Designing a minibinder against a Flavobacteriaceae WD40 repeat protein

A tyrosine on one of the target's strands stands out at this site, offering a broad ring and a hydroxyl among other aromatic side chains and charged loops. The target is a WD40 repeat protein from Flavobacteriaceae, possibly just one domain of it, and the binder is a 73-residue miniprotein.

Target sequence: MYKQLLFISIITLNSLFVSSQNEVKPTNAFDFLSKYQNVRDISISKNHNEVYFTIQSNDEQVSKIAFVTKKNKKWSKPKLVSFSSAHRDIEPFLSGDGLRLYFSSNRPLHDSISKSKDYDIWYVERKSIKDNWSKAINIGAPINSEKDEFYPSVSINKNVYFTVENSKTIGKEDIFVSKWQDNTYSEPENLGTNVNSDGYEFNAFISPNEDFLIYSCYKRDDGFGSGDLYISYRNESGNWEKAKNLGNEINSPALDYCPFYDSQNKMLYFTSKKNIKSSNVLFNTIEEFEEEITKTENGNSRIYKYNIQL

Starting binder: MKYEFSTERDELGNPIYLVFEEGNGLLAAEDEFDDLYDFFEDYLKRKVEESGDEDLEDEYEDALRRLFRGHYA

Here is the predicted structure of the unmutated complex.
């Protein structure tokens, strides 16, 4: 009797202990991404039938925008976008109506020029979701300049949020907005000190109604290492509130960046360079060694998802 | 280019982050990007302070920006 009670208690404690050790954590975003060693940036159509993302070579020297479409509940094989260039094409953002796709590229302004330039924000457009994309269009001044412009995100009101480092930054890279007013873009405005700091702020997602901003901050005092994801809410006066770290269930010691939020499914997508390092480990079998050197969390960029109400 | 950056892999596939200086070779190798960034930022600050040349400050800020953007671009 005593030994049986102790045995039952041990089994019960082990089951509860194992259950209590399971954590909610980010998971891989989509199965169709699993075959790529280096993927970043994601934008998903409102109807969830199109996904755009960036694929990179292992040394990150070649970057191309790809996409998949859903038909009969199945994803297509990934394809390069029709406007792919010989240059670095990154950071796709699909407009809410699905009729524009914005991106960052260091392609030259004219096809006759072969040398890459600084990064600019470009877009393509189509008359309907069934139509082909146009040729790429440089969004022009005042958004673009001789500086690098990164990570476009566009509200329902067509206000463009992007990352740049220029004479108006508070520190390094900052988040700016250019407002669509009177059929033109306004001069970019720095989002201010509740969003931006002396360090790097980069790669912002704007909610469609501009009521919150998700972006990456490097080396903040409350960070978990490298770049972390932060959120700022816009109050009723239209001012951005002090940003909050999204916490250590989302953020890792590695670079966490390139957010996209799907409000319909309450799903945060983001890119991370998470790495589970091995060091000074003696492997007892070839299988253990092979598993270690083929792991997916290896410091390359990968796209994760996390269920959260923002 | 006065500074070059690269990422290499150790025998287990972990990244190693490197910075090279023209004429001096390898300045540092670190297992974490943040450690390389902190080393290089400190290194550049000391070079500016020792030189007293404000034109070098702009060059060093550009080099630091290139290191940062090379990590995720």
């Amino acid at each position: 009797m005593y030994k049986q009670l102790l045995f039952i208690s041990i089994i019960t404690l082990n089951s509860l202990f194992v259950s209590s050790q399971n954590e909610v954590k980010p998971t891989n975003a989509f199965d169709f991404l699993s075959k790529y060693q280096n993927v970043r940036d994601i934008s998903i159509s409102k109807n969830h039938n199109e996904v755009y993302f960036t694929i990179q070579s292992n040394d990150e020297q070649v970057s191309k925008i790809a996409f998949v479409t859903k038909k009969n509940k199945k994803w297509s094989k990934p394809k390069l976008v029709s406007f792919s260039s010989a240059h670095r094409d990154i950071e796709p953002f699909l407009s809410g109506d699905g009729l524009r796709l914005y991106f960052s590229s260091n392609r030259p302004l004219h096809d006759s020029i072969s040398k890459s330039k600084d990064y600019d924000i470009w877009y393509v457009e189509r008359k309907s979701i069934k139509d082909n994309w146009s040729k790429a269009i440089n969004i022009g001044a005042p958004i673009n300049s001789e500086k690098d412009e990164f990570y476009p995100s566009v509200s329902i009101n067509k206000n463009v949020y992007f990352t740049v480092e220029n004479s108006k930054t508070i520190g390094k890279e900052d988040i700016f907005v250019s407002k669509w007013q009177d059929n033109t873009y306004s001069e970019p405005e720095n989002l201010g000190t509740n969003v931006n700091s002396d360090g790097y702020e980069f790669n912002a997602f704007i909610s469609p109604n501009e009521d919150f901003l998700i972006y990456s901050c490097y080396k903040r005092d409350d960070g978990f290492g490298s770049g972390d994801l932060y959120i700022s809410y816009r109050n009723e006066s239209g001012n951005w509130e002090k940003a909050k770290n999204l916490g250590n269930e989302i953020n890792s010691p590695a670079l966490d960046y390139c957010p996209f939020y799907d409000s319909q499914n309450k799903m945060l997508y983001f890119t991370s360079k998470k790495n589970i390092k091995s060091s000074n480990v003696l492997f007892n079998t070839i299988e253990e060694f092979e598993e270690e050197i083929t792991k997916t969390e290896n410091g390359n960029s990968r796209i994760y998802k996390y269920n959260i109400q923002l | 280019m006065k500074y070059e950056f690269s990422t290499e892999r150790d025998e287990l596939g972990n990244p190693i982050y490197l910075v090279f200086e023209e004429g001096n070779g390898l300045l540092a190798a670190e297992d974490e990007f943040d450690d390389l960034y902190d080393f290089f930022e400190d290194y550049l600050k000391r070079k500016v302070e020792e030189s007293g040349d404000e034109d070098l400050e702009d060059e060093y800020e550009d080099a630091l920006r290139r290191l940062f953007r090379g990590h995720y671009a």

That tyrosine is the target's Tyr218, and both binder helices lie against it. Every substitution below is made in the binder, on the best design so far, and judged against that design. All structures, and all gains, losses and ties, are estimated by computation rather than measured.

1. Ala73Asn is predicted to be beneficial. The binder's terminal alanine only grazes target Arg40, Gln56 and Arg88, whereas the asparagine hydrogen-bonds to them through its backbone and rests against target Phe150. Binder Asn14 also gains a hydrogen bond to target Asn275. The chain end probably sits better in this polar patch, and Asn73 is carried forward.

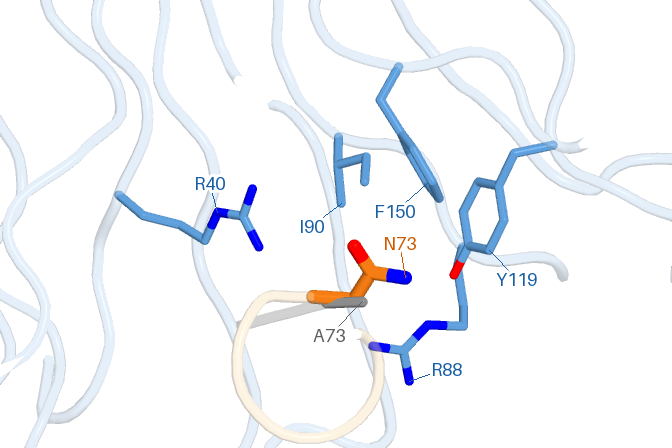
Ala73Asn near target Arg40, Arg88 and Phe150, with the old side chain gray, the new one orange and target residues blue. Throughout, dashed lines are the polar contacts of just the one model drawn; a bond that most other predictions lack is treated as absent in the text.

2. For Arg9His, the predicted effect is deleterious. The arginine, on the binder's first strand, hydrogen-bonds to target Asn300 and the backbone of Asn298. Histidine makes no lasting contact, presumably because it lacks the reach and the array of donors. Arg9 stays.

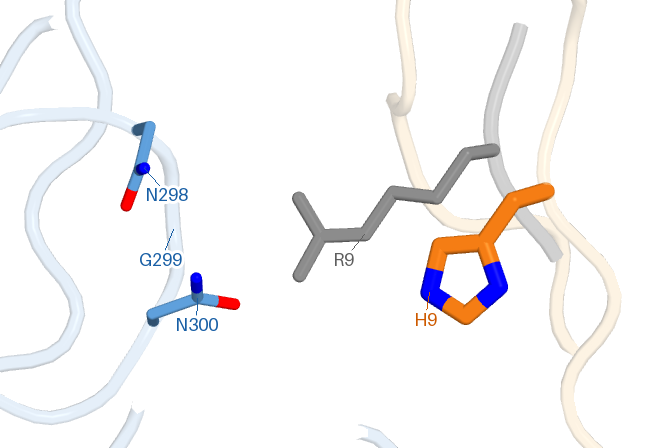
Arg9His beside target Asn298, Gly299 and Asn300.

3. Phe68Ile is predicted to be neutral. In the second helix, the phenylalanine lies against target Glu173, Tyr200, Phe202 and Tyr218; isoleucine keeps only the tyrosines. A branched hydrophobic group seems to cover enough of this aromatic patch, but with no gain, Phe68 remains.

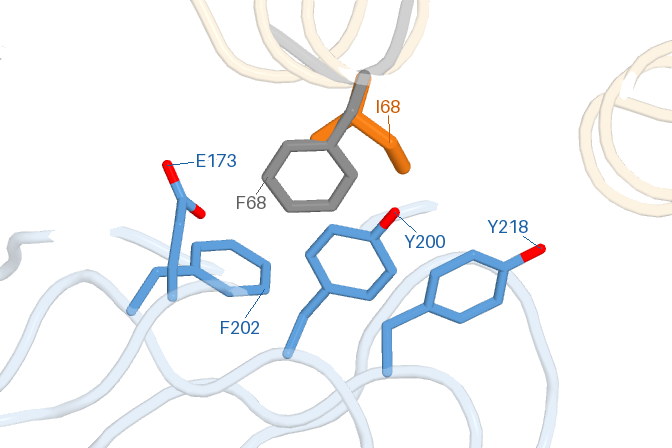
Phe68Ile with target Glu173, Tyr200, Phe202 and Tyr218.

4. Arg9Tyr comes out as strongly deleterious in the prediction. The hydrogen bonds to target Asn298 and Asn300 disappear, and the ring merely brushes Asn58 and Asn300. Binder Asp34, Tyr37 and Tyr72 lose contacts too. As with histidine, a rigid ring appears a poor substitute for a flexible donor, and Arg9 is kept.

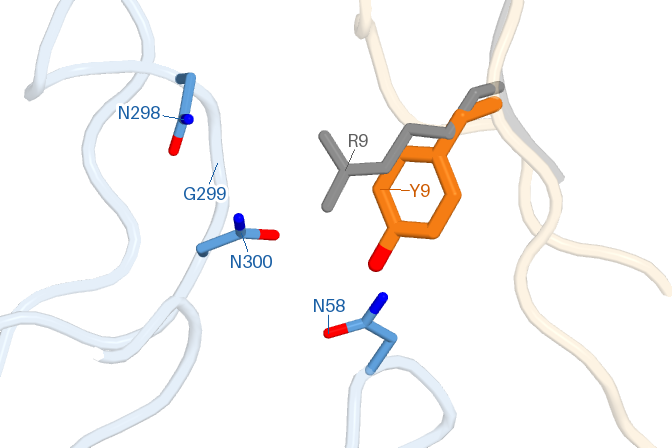
Arg9Tyr among target Asn58, Asn298, Gly299 and Asn300.

5. A strongly deleterious effect is predicted for Glu41Pro. The glutamate only skims target Lys219, so losing that contact explains little. More likely, proline, which has no backbone amide hydrogen, disturbs the first helix: binder Asp34 and Tyr37 lose their packing with target Gly225 and Lys219, respectively. The proline is dropped.

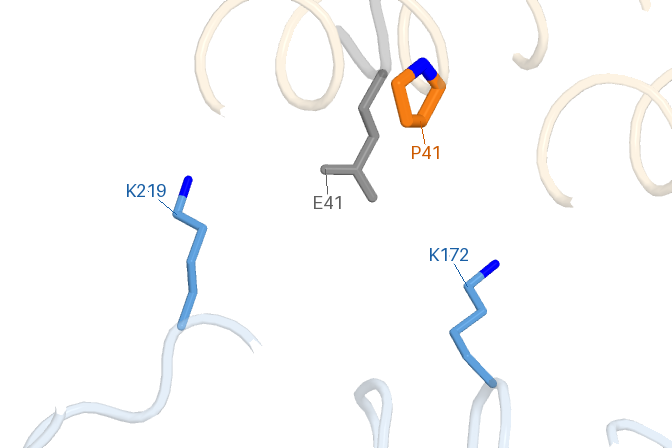
Glu41Pro near target Lys172 and Lys219.

6. Tyr72Arg is predicted to be beneficial. At the end of the second helix, arginine preserves the tyrosine's backbone hydrogen bonds to target Arg40 and Tyr257 and its packing against Phe202, Leu255 and Tyr257. It gives up a bond to the Ser226 backbone but forms a salt bridge with Glu173. Binder Arg69 gains bridges to target Asp148 and Glu165, and binder Glu41 to Lys219, though Asn73 loses some contacts. A long stem with a positive tip plausibly suits a hydrophobic surface edged with acids. Arg72 joins Asn73.

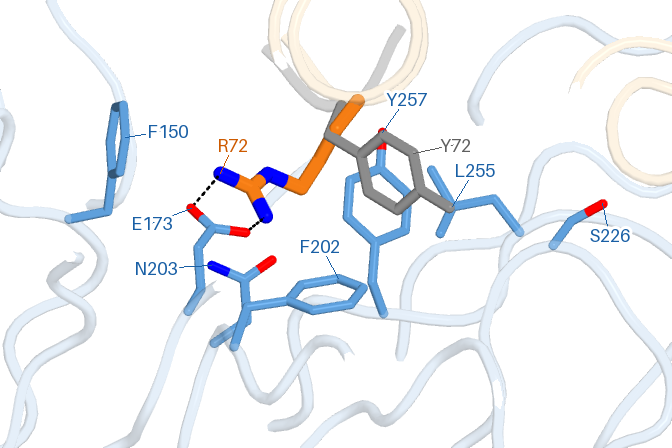
Tyr72Arg with target Glu173, Phe202, Ser226, Leu255 and Tyr257.

7. The prediction for Leu12Lys is deleterious. This loop leucine lightly touches target Ser278, Asn280, Val281 and Glu292, and lysine stays near only the first two. Salt bridges from binder Asp31 to target Lys277 and from binder Glu41 to Lys219 also go. Charge may be unwelcome here, though such light contacts leave the cause uncertain. Leu12 stays.

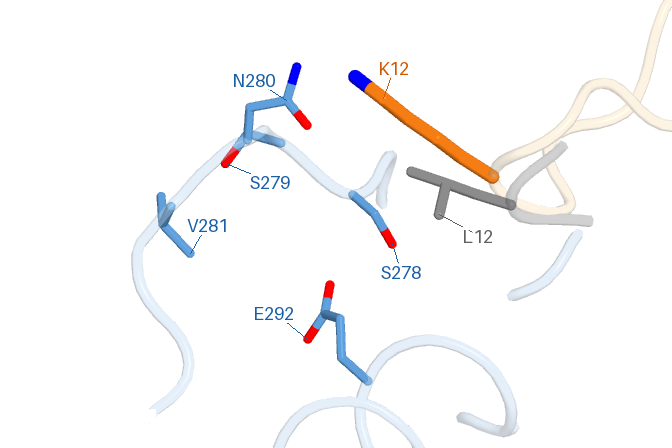
Leu12Lys beside target Ser278, Asn280, Val281 and Glu292.

8. His71Tyr is predicted to be neutral. Both rings, on the second helix, lie against target Leu255 and Lys273, with a backbone hydrogen bond to the lysine. Tyrosine adds contact with Ser226 and a bond to the Leu255 backbone, but the bridges from binder Glu41 to target Lys219 and binder Arg69 to Glu165 are lost. These changes may cancel, and His71 remains.

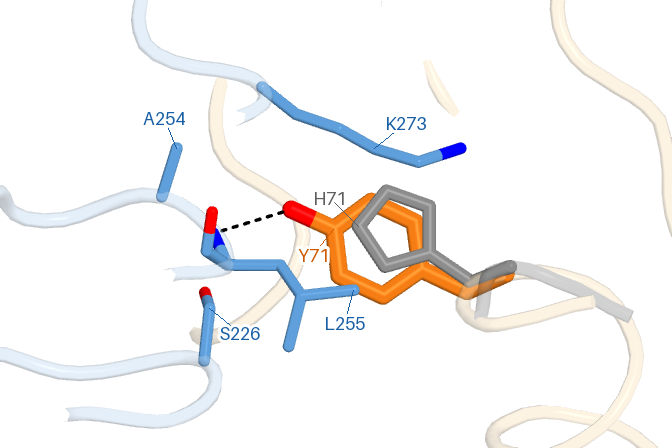
His71Tyr with target Ser226, Ala254, Leu255 and Lys273.

9. Together, Pro15Gly and His71Asn are predicted to be deleterious. Proline in the second strand sits against target Asn275 and Gly299, while glycine hardly engages the target. Asn71 hydrogen-bonds to target Lys273 but loses the ring's packing against it and Leu255. Either loss of surface could be responsible, and neither substitution is kept.

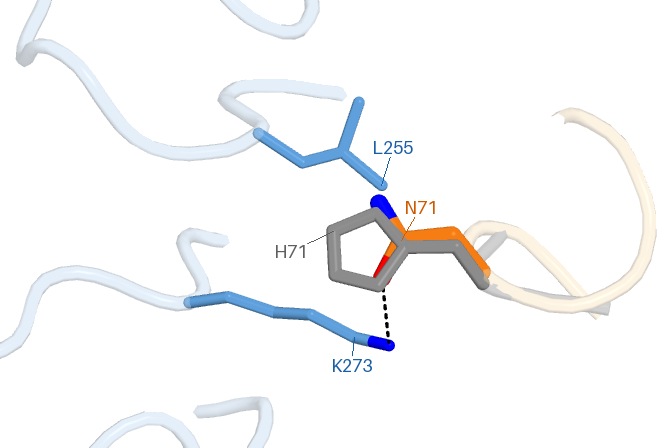
His71Asn, from the pair with Pro15Gly, beside target Leu255 and Lys273.

10. Glu41Gln registers as neutral in the prediction. The salt bridge to target Lys219 fades to a passing contact, with no apparent cost. The charge thus seems dispensable, which supports reading the proline result as a backbone problem. Glu41 is retained.

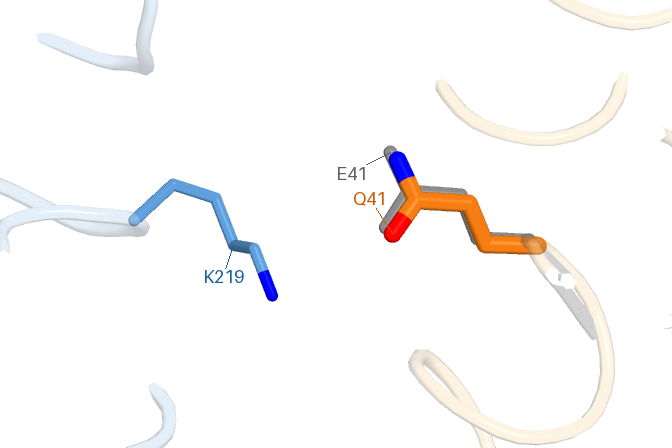
Glu41Gln next to target Lys219.

11. A neutral effect is predicted for Glu32His. In the best design so far, this loop glutamate only grazes target Pro253, and histidine finds no regular partner. There is apparently little to lose here, and Glu32 stays.

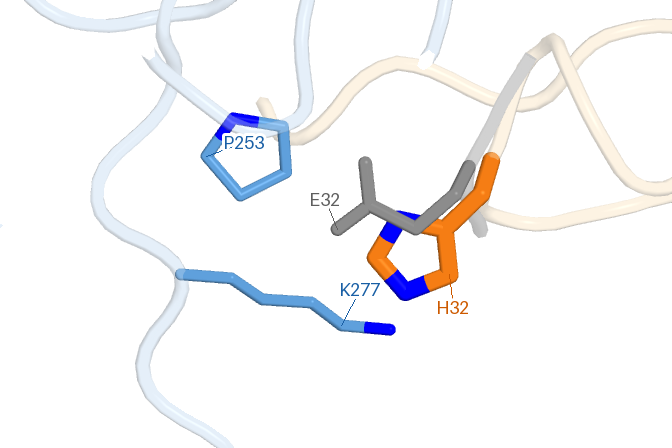
Glu32His near target Pro253 and Lys277.

12. Leu12Lys combined with Phe33Ala is predicted to be strongly deleterious. No reliable binding arrangement emerges, so new contacts cannot be described. The lysine alone cost less in step 7, which suggests that removing Phe33 adds to the damage. That ring scarcely meets target Ser226 and may instead support the binder's fold. Both substitutions are discarded.

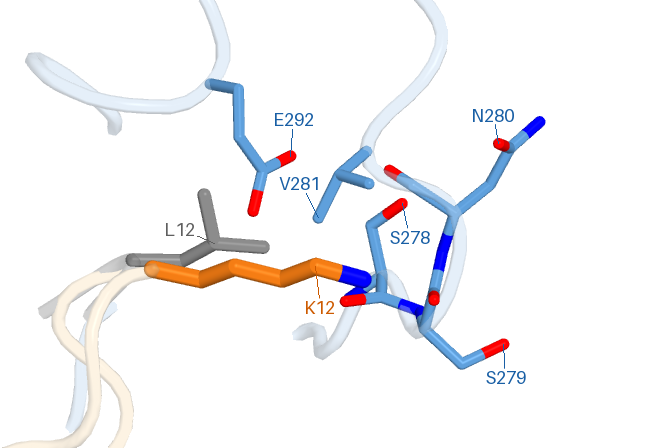
Leu12Lys, from the variant with Phe33Ala laid onto the earlier design's pose, near target Ser278, Asn280, Val281 and Glu292.

13. Tyr37Ile is predicted to be strongly deleterious. From the first helix, the tyrosine hydrogen-bonds to target Tyr200 and lies against Tyr200, Tyr218 and Lys219. Isoleucine reaches only Tyr218, and binder Asp34 loses its backbone bond to target Ser226. The ring, the hydroxyl or both probably matter, so Tyr37 stays.

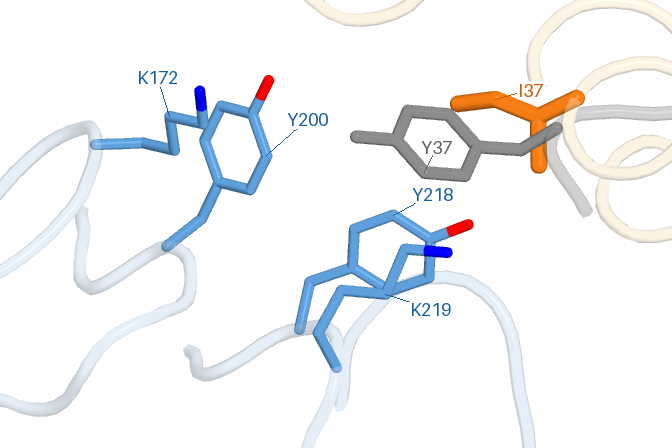
Tyr37Ile with target Tyr200, Tyr218 and Lys219.

14. For Phe33His with Glu41Ile, the prediction is strongly deleterious. The model cannot place this variant on the target with any certainty. Losing the Glu41 bridge to target Lys219 was harmless in step 10, but a more polar ring at 33 or a β-branched residue at 41 could unsettle the first helix. The two cannot be separated, and neither is kept.

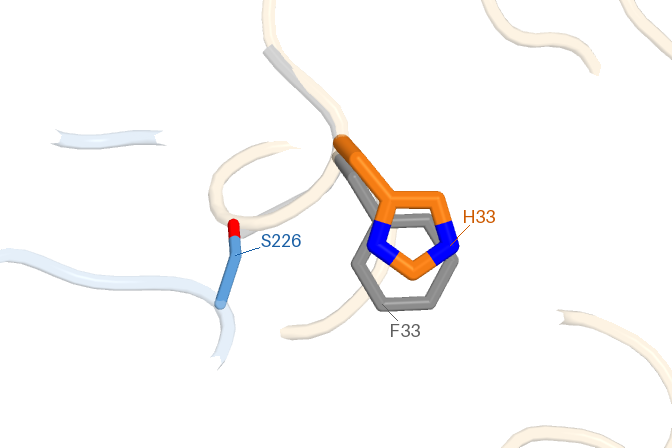
Phe33His, from the variant with Glu41Ile laid onto the earlier design's pose, beside target Ser226.

15. The pair Arg9Met and Leu12Asp is predicted to be strongly deleterious. Neither new residue holds a contact with the target, and binder Asp31 loses its bridge to target Lys277. Methionine is long but cannot donate arginine's hydrogen bonds, while aspartate brings a negative charge near target Glu292. Either could contribute, and both are dropped.

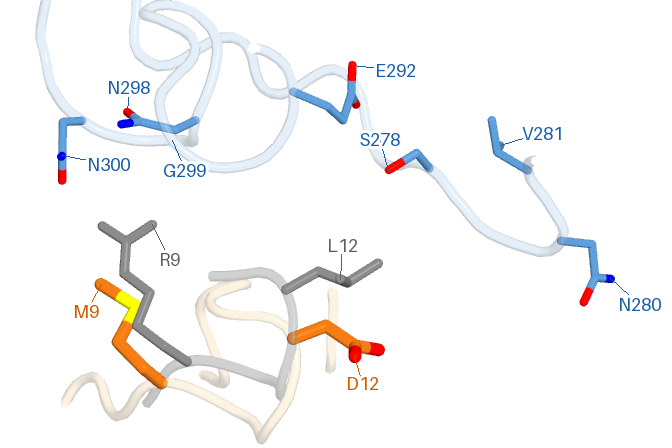
Arg9Met and Leu12Asp with target Ser278, Val281, Glu292, Asn298 and Asn300.

16. Asp34Thr with His71Tyr is predicted to be beneficial. In the first helix, threonine gives up the aspartate's hydrogen bonds to target Tyr218 and Ser226 and nestles against Tyr218, Gly225 and Ser226. Tyr71 repeats its contacts from step 8 and adds a hydrogen bond to Ser226. Binder Leu12 and Phe33 now meet target Phe283 and Ser226, respectively. Since Tyr71 alone was neutral, the gain seems to need Thr34, by itself or in concert with the tyrosine, perhaps because an uncharged residue is easier to bury here. Both are carried forward.

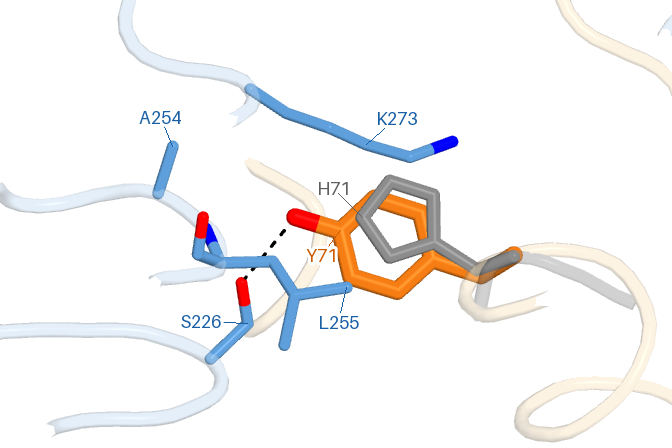
His71Tyr, from the pair with Asp34Thr, among target Ser226, Ala254, Leu255 and Lys273.

17. A deleterious effect is predicted for Phe68Val with Asn73Trp. Valine still contacts target Tyr200, Phe202 and Tyr218, but tryptophan loses the hydrogen bonds to Arg40, Gln56 and Arg88 and only brushes Gln61 and Arg88. The binder shifts, and its Asn14 lets go of target Asn275 and Lys295. The bulky chain end is the likelier cause, although neither substitution was tested alone. Neither is kept.

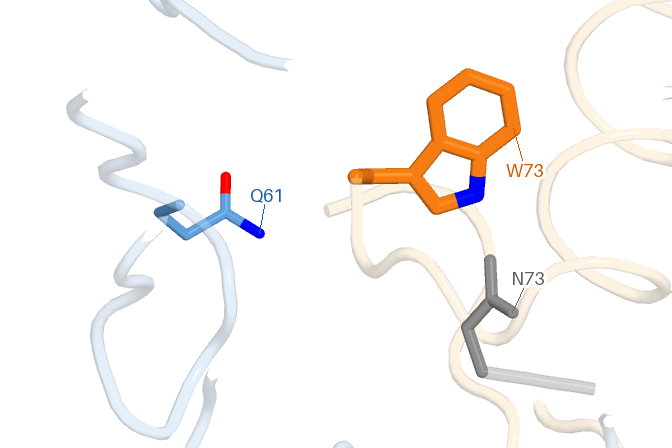
Asn73Trp, from the pair with Phe68Val, near target Gln61, with the old binder laid onto the new pose.

The best design overall comes from step 16 and carries Asp34Thr, His71Tyr, Tyr72Arg and Ala73Asn. It is predicted to be far better than the start, and its interface is modelled with confidence.

Final binder: MKYEFSTERDELGNPIYLVFEEGNGLLAAEDEFTDLYDFFEDYLKRKVEESGDEDLEDEYEDALRRLFRGYRN

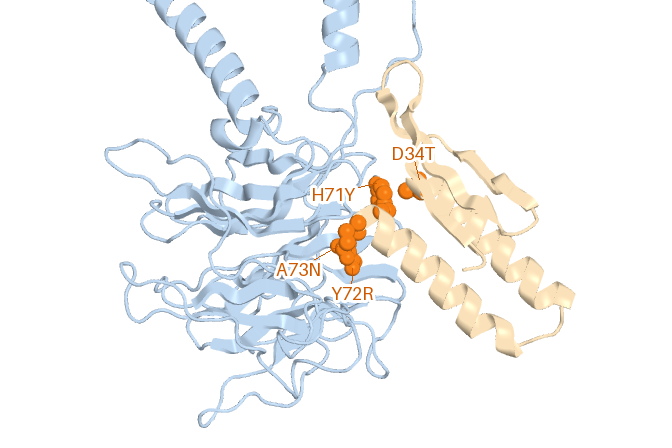
The final complex, with the target pale blue, the binder pale orange and side chains that differ from the start as orange spheres.

For the target's aromatic patch of Tyr200, Phe202 and Tyr218, the predictions favor tyrosine at binder position 37 and a hydrophobic residue at 68, where phenylalanine and isoleucine do about equally well. Beside it, they favor a small, uncharged threonine at 34 together with tyrosine at 71, both meeting target Ser226. They prefer arginine at 72, which crosses target Phe202, Leu255 and Tyr257 and pairs with Glu173, and asparagine at 73 for the polar patch around target Arg40. On the binder's first strand, arginine at 9 is preferred for reaching target Asn298 and Asn300.

Binder positions 32 and 41 can give up their charge with little predicted effect. The predictions argue against rings at 9, charge in place of Leu12, isoleucine at 37 and proline at 41. Less certainly, because these changes came in pairs, they also discourage replacing Phe33, removing the rings at 15 and 71, and putting a bulky residue at the chain end.